# Side-chain recognition between a nanobody and a Frigoribacterium flavin reductase-like protein

A protein surface that mixes nonpolar and charged groups poses a chemical problem: a binder must cover the nonpolar parts closely without stripping water from charges that it cannot compensate. The site studied here, on a flavin reductase-like domain-containing protein from Frigoribacterium, was of this kind, with valine, leucine and aromatic side chains lying among serines and arginines.

Target sequence: MTLTTTLAPVDRSAFAVFPSGVAALAATGPAGPDGMVVSSFTVGASFDPPMVTFSARDDSATWARLREAPTLGVSVLAADQGELCLRLSSRTRAARFADVAYTTTPDGAVLLTGTPLRLECVVHREVPAGDHLVVILQVLGAEVDGSASPLVYHDTAFHSLQPIA

Starting nanobody sequence: EVKLVESGGGLVQPGGSLRLSCAASGFLFGGYWMGWYRQTPGKQRDLVADIAMLNFIEYGDSVKGRFTISRDNTKNTVYLQMNSLKPEDTAVYYCAAENILGPSRIYWGQGTQVTVSS

In silico complex, binder last:
């Protein structure tokens, strides 16, 4: 390795090496439950009040619908929920929730069962970032299931966690 | 650069078969919904079939049981086997790719014509 280096132009495939969780964003819409999945979900944007983030394309039709809901459900997917992730990412919107187990809050947030973390949120701010919006959500309430292990997305594949011995 | 190149379209008699291929490049193939849409003049593009990782497959109602989608990850190619073709299957068929968890943008091929007539 030299004393200095020049990095190559960014190839978007390079980001696949970064491991991420998978979160579902869901709420009750006019035609029933509606939602999307993201690998950009991050905790810790604020702790008081508690805030989390994700990114959506600035022209996302699904986000345009979800932002209209009084509250938004966020569910961090479990390791055994890779098929659920694919179903929620389906190009056939009407099929997304056909066989999906969920609960709702009084304000219409949709929370997926069997997930390690479920949040009810409101949109705090949307910040333009290139071709995306960084969405900041304030967390109104949370439910944790410590027995459920999270789904990991890395190198375009689904993984489970293994503790380091 | 994302690139989708369809082949295998043509003229076929009712009851016949065709196999479409779509060679893909410029993206990590395994992270995408890959599939086929079709369009007749004056109509919107309709889903025919798509496939994602874990062999997760969806078909349009009108083609179930007659069409089979498959993929070869080593060749970055998706296939559509079309059997028992009917005149109503006549359309331009487009290969499509959409990221499963990344930016939700559909990339389209140029299309290949399938014509089913006697």
């Amino acid at each position: 390795m030299t004393l200095t280096t020049t990095l190559a132009p960014v190839d978007r495939s390079a980001f696949a090496v970064f491991p991420s969780g998978v979160a579902a964003l869901a709420a009750t819409g006019p035609a029933g439950p509606d939602g999307m999945v993201v690998s950009s979900f991050t905790v810790g944007a604020s702790f008081d009040p508690p805030m989390v983030t994700f990114s959506a394309r600035d022209d996302s039709a699904t986000w345009a619908r979800l932002r209209e809901a009084p509250t938004l459900g966020v569910s961090v997917l479990a390791a055994d929920q890779g098929e659920l992730c694919l179903r929620l990412s389906s190009r056939t919107r009407a099929a997304r929730f056909a066989d999906v187990a969920y609960t709702t809050t009084p304000d219409g947030a949709v929370l997926l069962t069997g997930t390690p973390l479920r949040l009810e949120c409101v949109v705090h701010r949307e910040v333009p970032a290139g071709d995306h919006l960084v969405v900041i959500l304030q967390v109104l309430g949370a439910e944790v299931d410590g027995s459920a292990s999270p789904l990991v997305y890395h190198d375009t594949a689904f993984h489970s966690l293994q503790p380091i011995a | 650069e994302v690139k989708l190149v369809e082949s295998g379209g043509g003229l076929v008699q009712p009851g016949g078969s065709l196999r479409l291929s779509c060679a893909a490049s410029g993206f990590l193939f395994g992270g995408y919904w890959m599939g086929w849409y079709r369009q007749t003049p004056g109509k919107q593009r309709d889903l025919v079939a798509d496939i994602a990782m874990l062999n997760f497959i969806e078909y349009g109602d009108s083609v179930k049981g007659r069409f089979t989608i498959s993929r070869d990850n080593t060749k970055n190619t998706v296939y559509l086997q079309m059997n028992s073709l009917k005149p109503e299957d006549t359309a331009v068929y487009y290969c499509a790719a959409e990221n499963i968890l990344g930016p939700s943008r559909i990339y389209w091929g140029q299309g290949t014509q399938v014509t089913v007539s006697s």

All structures and binding outcomes were computational estimates, and none was measured. Each variant was compared with the reference, meaning the best design up to that point. Residues are numbered sequentially along each chain, without an antibody numbering scheme.

## 1. S104→N

As a variant of the starting design, S104→N was predicted to be about as effective a binder. In CDR3, serine had only grazed target R57, whereas asparagine made a hydrogen bond to it involving the backbone. Binder E58 also gained a hydrogen bond to target T92. Such bonds may do little more than replace bonds to water, and the reference was unchanged.

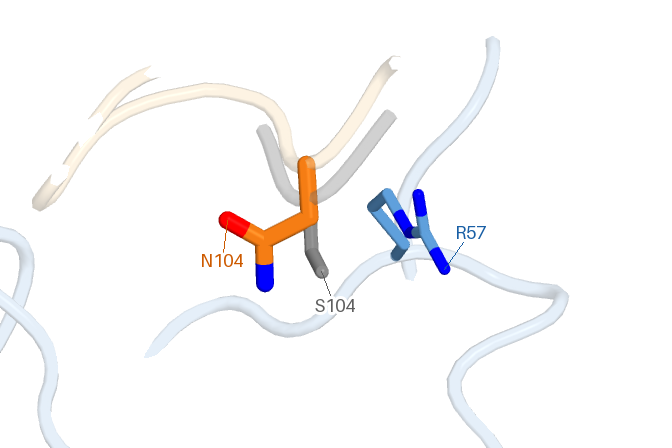
The S104→N change beside target R57, with the old side chain in gray, the new one in orange and the target in blue. Dashes in these pictures mark polar contacts in a single prediction; only those that persist from model to model count as bonds in the text.

## 2. G31→Q

With G31→Q, the nanobody was expected to bind far less tightly. This CDR1 glycine had made marginal contact with target Y153 and T156. The variant could not be placed reliably on the target, so its contacts offered no explanation. Glycine may have been needed for its small size or its backbone flexibility, and it was retained.

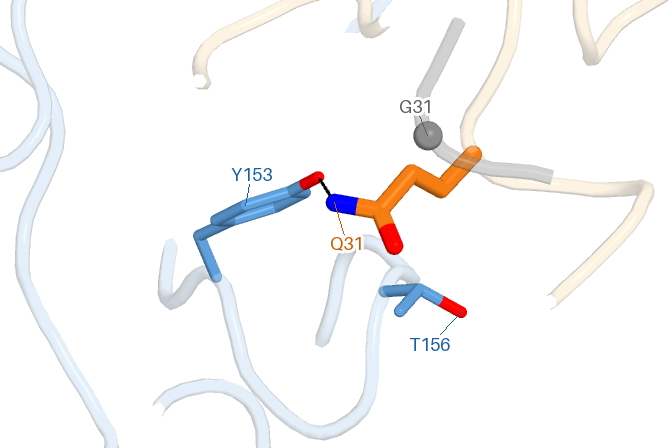
The G31→Q change with target Y153 and T156.

## 3. L101→V

For the L101→V variant, the predicted strength of binding shrank. Leucine had reached from CDR3 into a largely nonpolar pocket formed by target V22, V37, V38, S39, C85 and Y153, with a backbone hydrogen bond to S39. Valine lost that bond and rested only against S39 and Y153. The shorter side chain probably left the pocket underfilled, and the change was set aside.

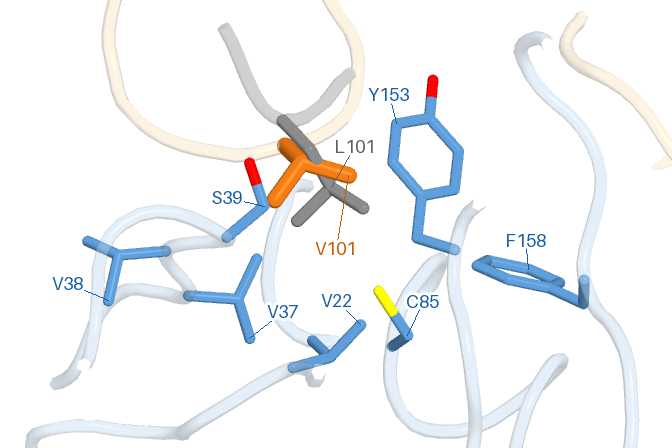
The L101→V change among target V22, V37, V38, S39, C85 and Y153.

## 4. F56→L

The F56→L variant was computed to be a much weaker binder than the reference. The CDR2 phenylalanine had lain against E83, L86 and R87 on a target helix, and leucine no longer reached E83. A flat ring can cover the methylene groups of long charged side chains, which leucine probably did less well. Phenylalanine stayed.

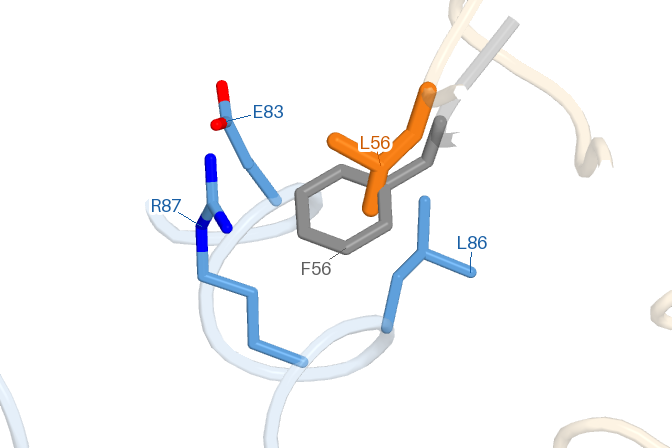
The F56→L change with target E83, L86 and R87.

## 5. E98→S

With E98→S, the nanobody was expected to bind more tightly. The CDR3 glutamate had pressed against target R91, while serine made only light contact. Despite their opposite charges, glutamate and arginine had shown no salt bridge, so the change may have relieved crowding or the cost of partly burying a carboxylate. This variant became the reference.

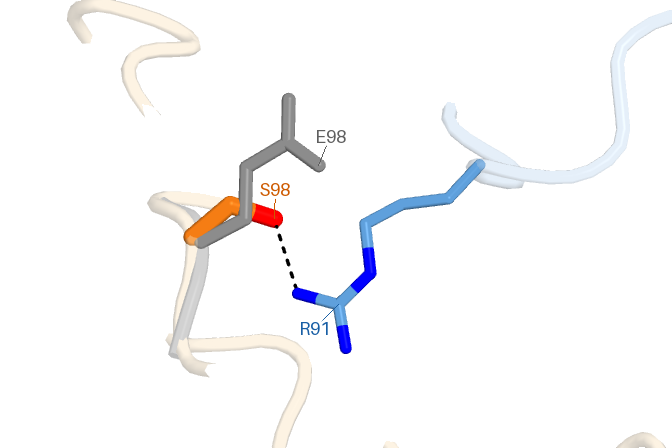
The E98→S change beside target R91.

## 6. F56→I

For the F56→I variant, the modelled strength of binding fell. Isoleucine kept contact with target E83 and L86 but lost R87, and a new hydrogen bond from binder Y107 to target R12 evidently did not compensate. Like leucine, it covered only part of the helical surface spanned by the ring. The change was not kept.

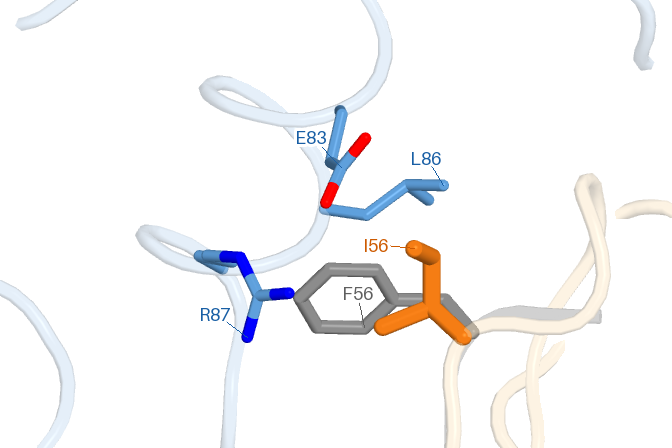
The F56→I change with target E83, L86 and R87.

## 7. L54→F

As a variant of the reference, L54→F was predicted to be a far weaker binder. In CDR2, leucine had touched both L86 and F158 of the target, whereas phenylalanine held only F158. The larger, more rigid ring apparently could not settle against both, suggesting that shape mattered more here than added nonpolar area. Leucine was retained.

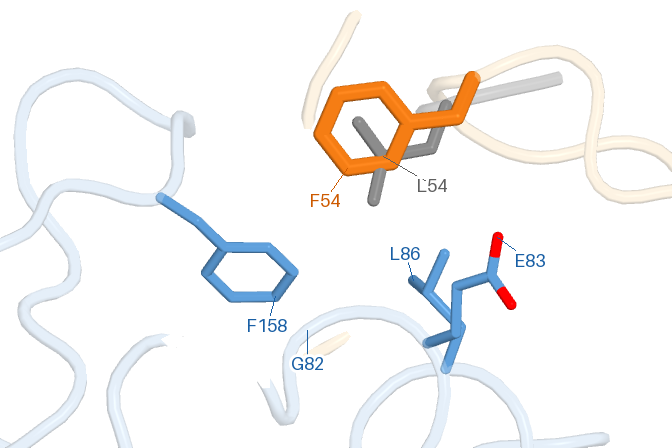
The L54→F change with target G82, E83, L86 and F158.

## 8. G30→A

With G30→A, the nanobody was expected to bind about as tightly as before. Glycine and alanine both merely brushed target T156 from CDR1. The added methyl group seemed to meet neither an obstacle nor a useful surface, and the reference stood.

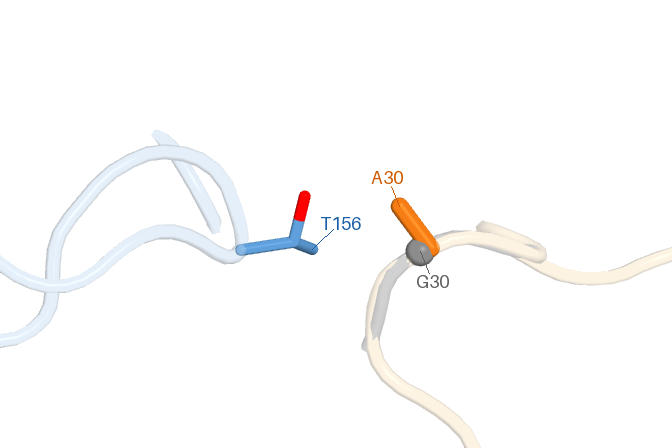
The G30→A change near target T156.

## 9. Y32→E

For the Y32→E variant, the computed strength of binding shrank sharply. The CDR1 tyrosine had made no persistent target contact, and glutamate only skimmed target Y153. Nearby, however, binder L28 lost its hold on target S13 and T156, while binder F27 came against target R12 and S13. Tyrosine may therefore have supported the shape of the loop, and it was kept.

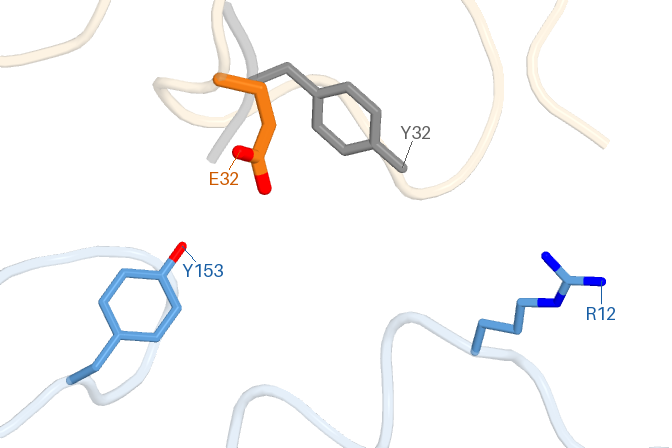
The Y32→E change with target R12 and Y153.

## 10. F56→Y

The F56→Y variant was modelled as a roughly equal binder to the reference. Tyrosine preserved the packing against target E83, L86 and R87 and added a hydrogen bond to R87. Together with the leucine and isoleucine results, this suggested that the aromatic ring did the useful work and the hydroxyl added little. The reference kept phenylalanine.

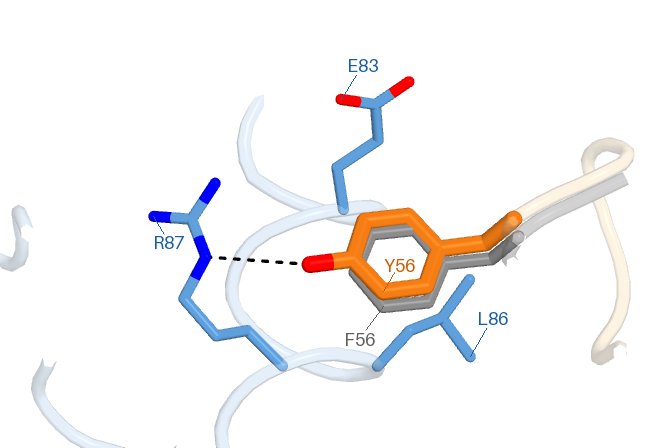
The F56→Y change with target E83, L86 and R87.

## 11. G102→D

With G102→D, the nanobody was expected to bind more tightly. The CDR3 glycine had lacked any lasting target contact. Aspartate lay against target R57 and H132, forming a salt bridge with the arginine and a hydrogen bond with the histidine.

Its surroundings adjusted as well. Binder R105 no longer sat close to the like charge of target R57, binder S104 packed against that arginine, and binder W33 met target R91. Binder L101 gained a hydrogen bond between its backbone and that of target S39, although it lost target C85. Better charge complementarity around R57 was the likely benefit, and the new reference carried E98→S/G102→D.

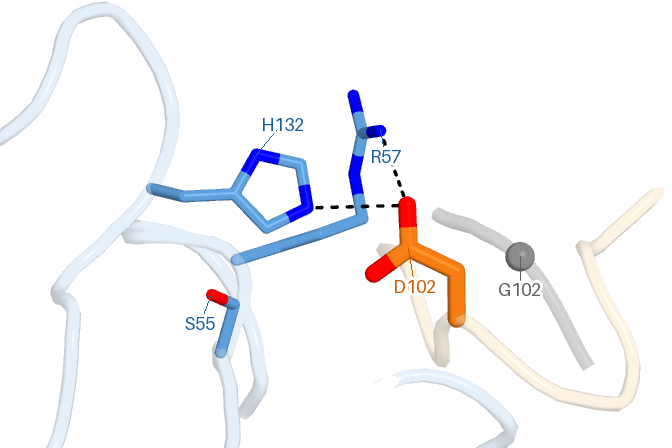
The G102→D change with target S55, R57 and H132.

## 12. L101→H

For the L101→H variant, the predicted strength of binding dropped steeply. Histidine touched target V38 and Y153 and hydrogen-bonded to S39, but gave up V22, V37 and the bond between backbones. Binder D102 also lost target H132, and binder R105 again approached target R57. A polar ring was probably a poor match for the valine-lined pocket, and the change was discarded.

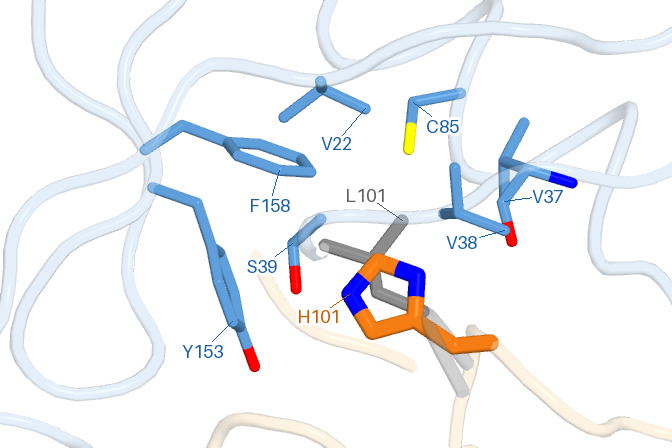
The L101→H change among target V22, V37, V38, S39, C85 and Y153.

## 13. G30→A

As a variant of the reference that now included D102, G30→A was predicted to be about as effective a binder. Either residue made only glancing contact with target T156, as before. The position thus appeared to tolerate a methyl group in both backgrounds, and glycine remained.

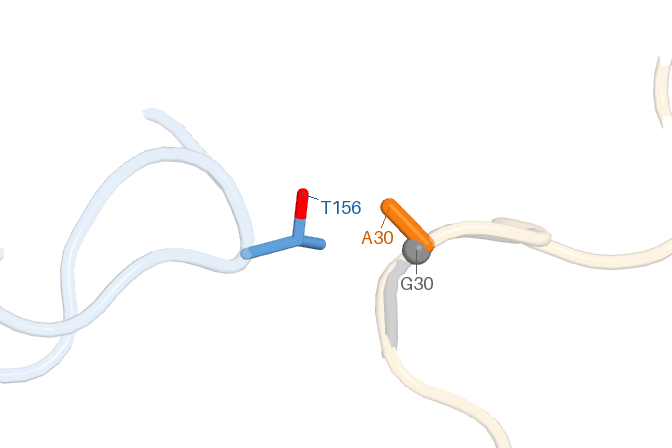
The G30→A change beside target T156.

## 14. L101→F

With L101→F, the nanobody was expected to bind more tightly. Phenylalanine kept leucine's packing against target V22, V37, V38, S39 and Y153 and also reached C85. Binder S98, I100 and P103 gained packing against target R91, Y153 and S89, respectively.

Some hydrogen bonds were lost, including those from binder W33 to target R91 and from binder D102 to target H132. Fuller occupation of the pocket plausibly outweighed them, a reading consistent with the results for the smaller valine and the more polar histidine. The change joined the reference.

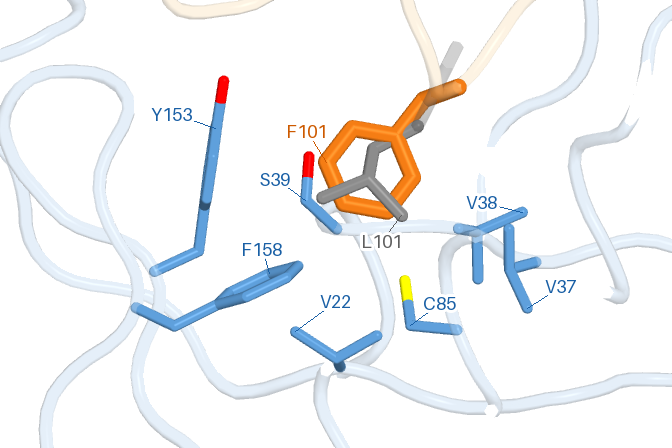
The L101→F change among target V22, V37, V38, S39, C85 and Y153.

## 15. M34→D

For the M34→D variant, the computed strength of binding declined. Both side chains at this CDR1 position scarcely reached target R91, and aspartate formed no salt bridge. Binder L28, M53 and I100 lost contact with target S13, A157 and Y153, respectively. This position usually points into the nanobody core, where a charge could have disturbed the support for the loops. Methionine was retained.

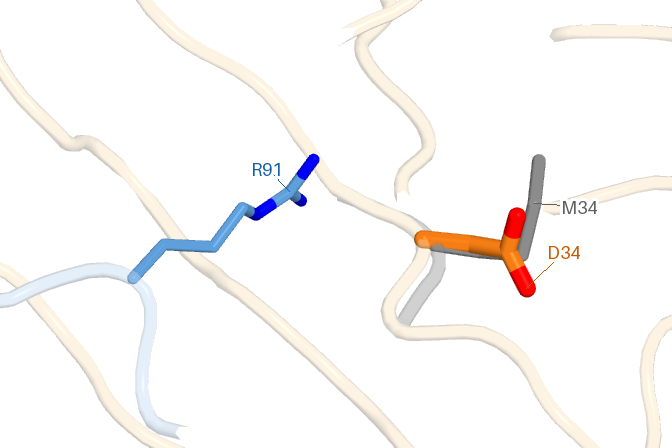
The M34→D change near target R91.

## The resulting design and the preferences of the site

The best design of the series carried E98→S/L101→F/G102→D, all in CDR3. It had a confidently modelled interface and was predicted to bind far more strongly than the starting nanobody.

Final sequence: EVKLVESGGGLVQPGGSLRLSCAASGFLFGGYWMGWYRQTPGKQRDLVADIAMLNFIEYGDSVKGRFTISRDNTKNTVYLQMNSLKPEDTAVYYCAASNIFDPSRIYWGQGTQVTVSS

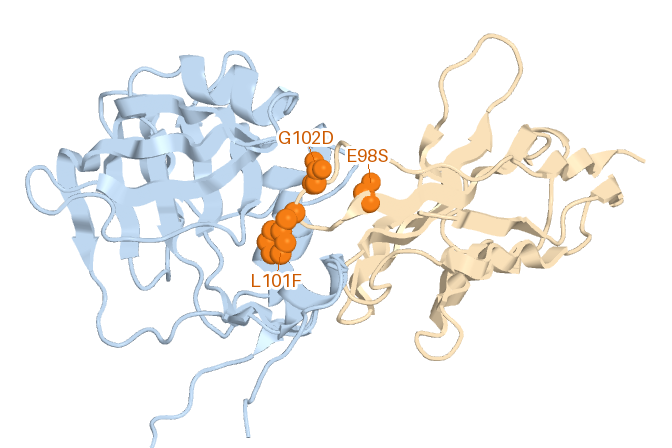
The whole final complex, with the target in pale blue, the binder in pale orange and the side chains that differ from the start as orange spheres.

In CDR3, the predictions favored a large nonpolar side chain at binder position 101 for the pocket around target V22, V37, V38 and Y153, with phenylalanine the best of those tried. They favored aspartate at position 102 to pair with target R57. An acid did not suit every arginine, however: beside target R91, serine was preferred to glutamate at position 98. In the final model that serine hydrogen-bonded to R91, while binder D50 supplied the salt bridge.

Around target L86, the interface rested on binder W33, M53, L54, F56 and I100, of which only L54 and F56 were varied. The predictions favored leucine over phenylalanine at 54 and an aromatic ring, either phenylalanine or tyrosine, at 56. They also favored keeping binder G31, Y32 and M34, although these made little direct contact. The changes to avoid were a short or polar side chain at 101, a branched aliphatic one at 56, added bulk at 31 or 54, and an acid at 32 or 34.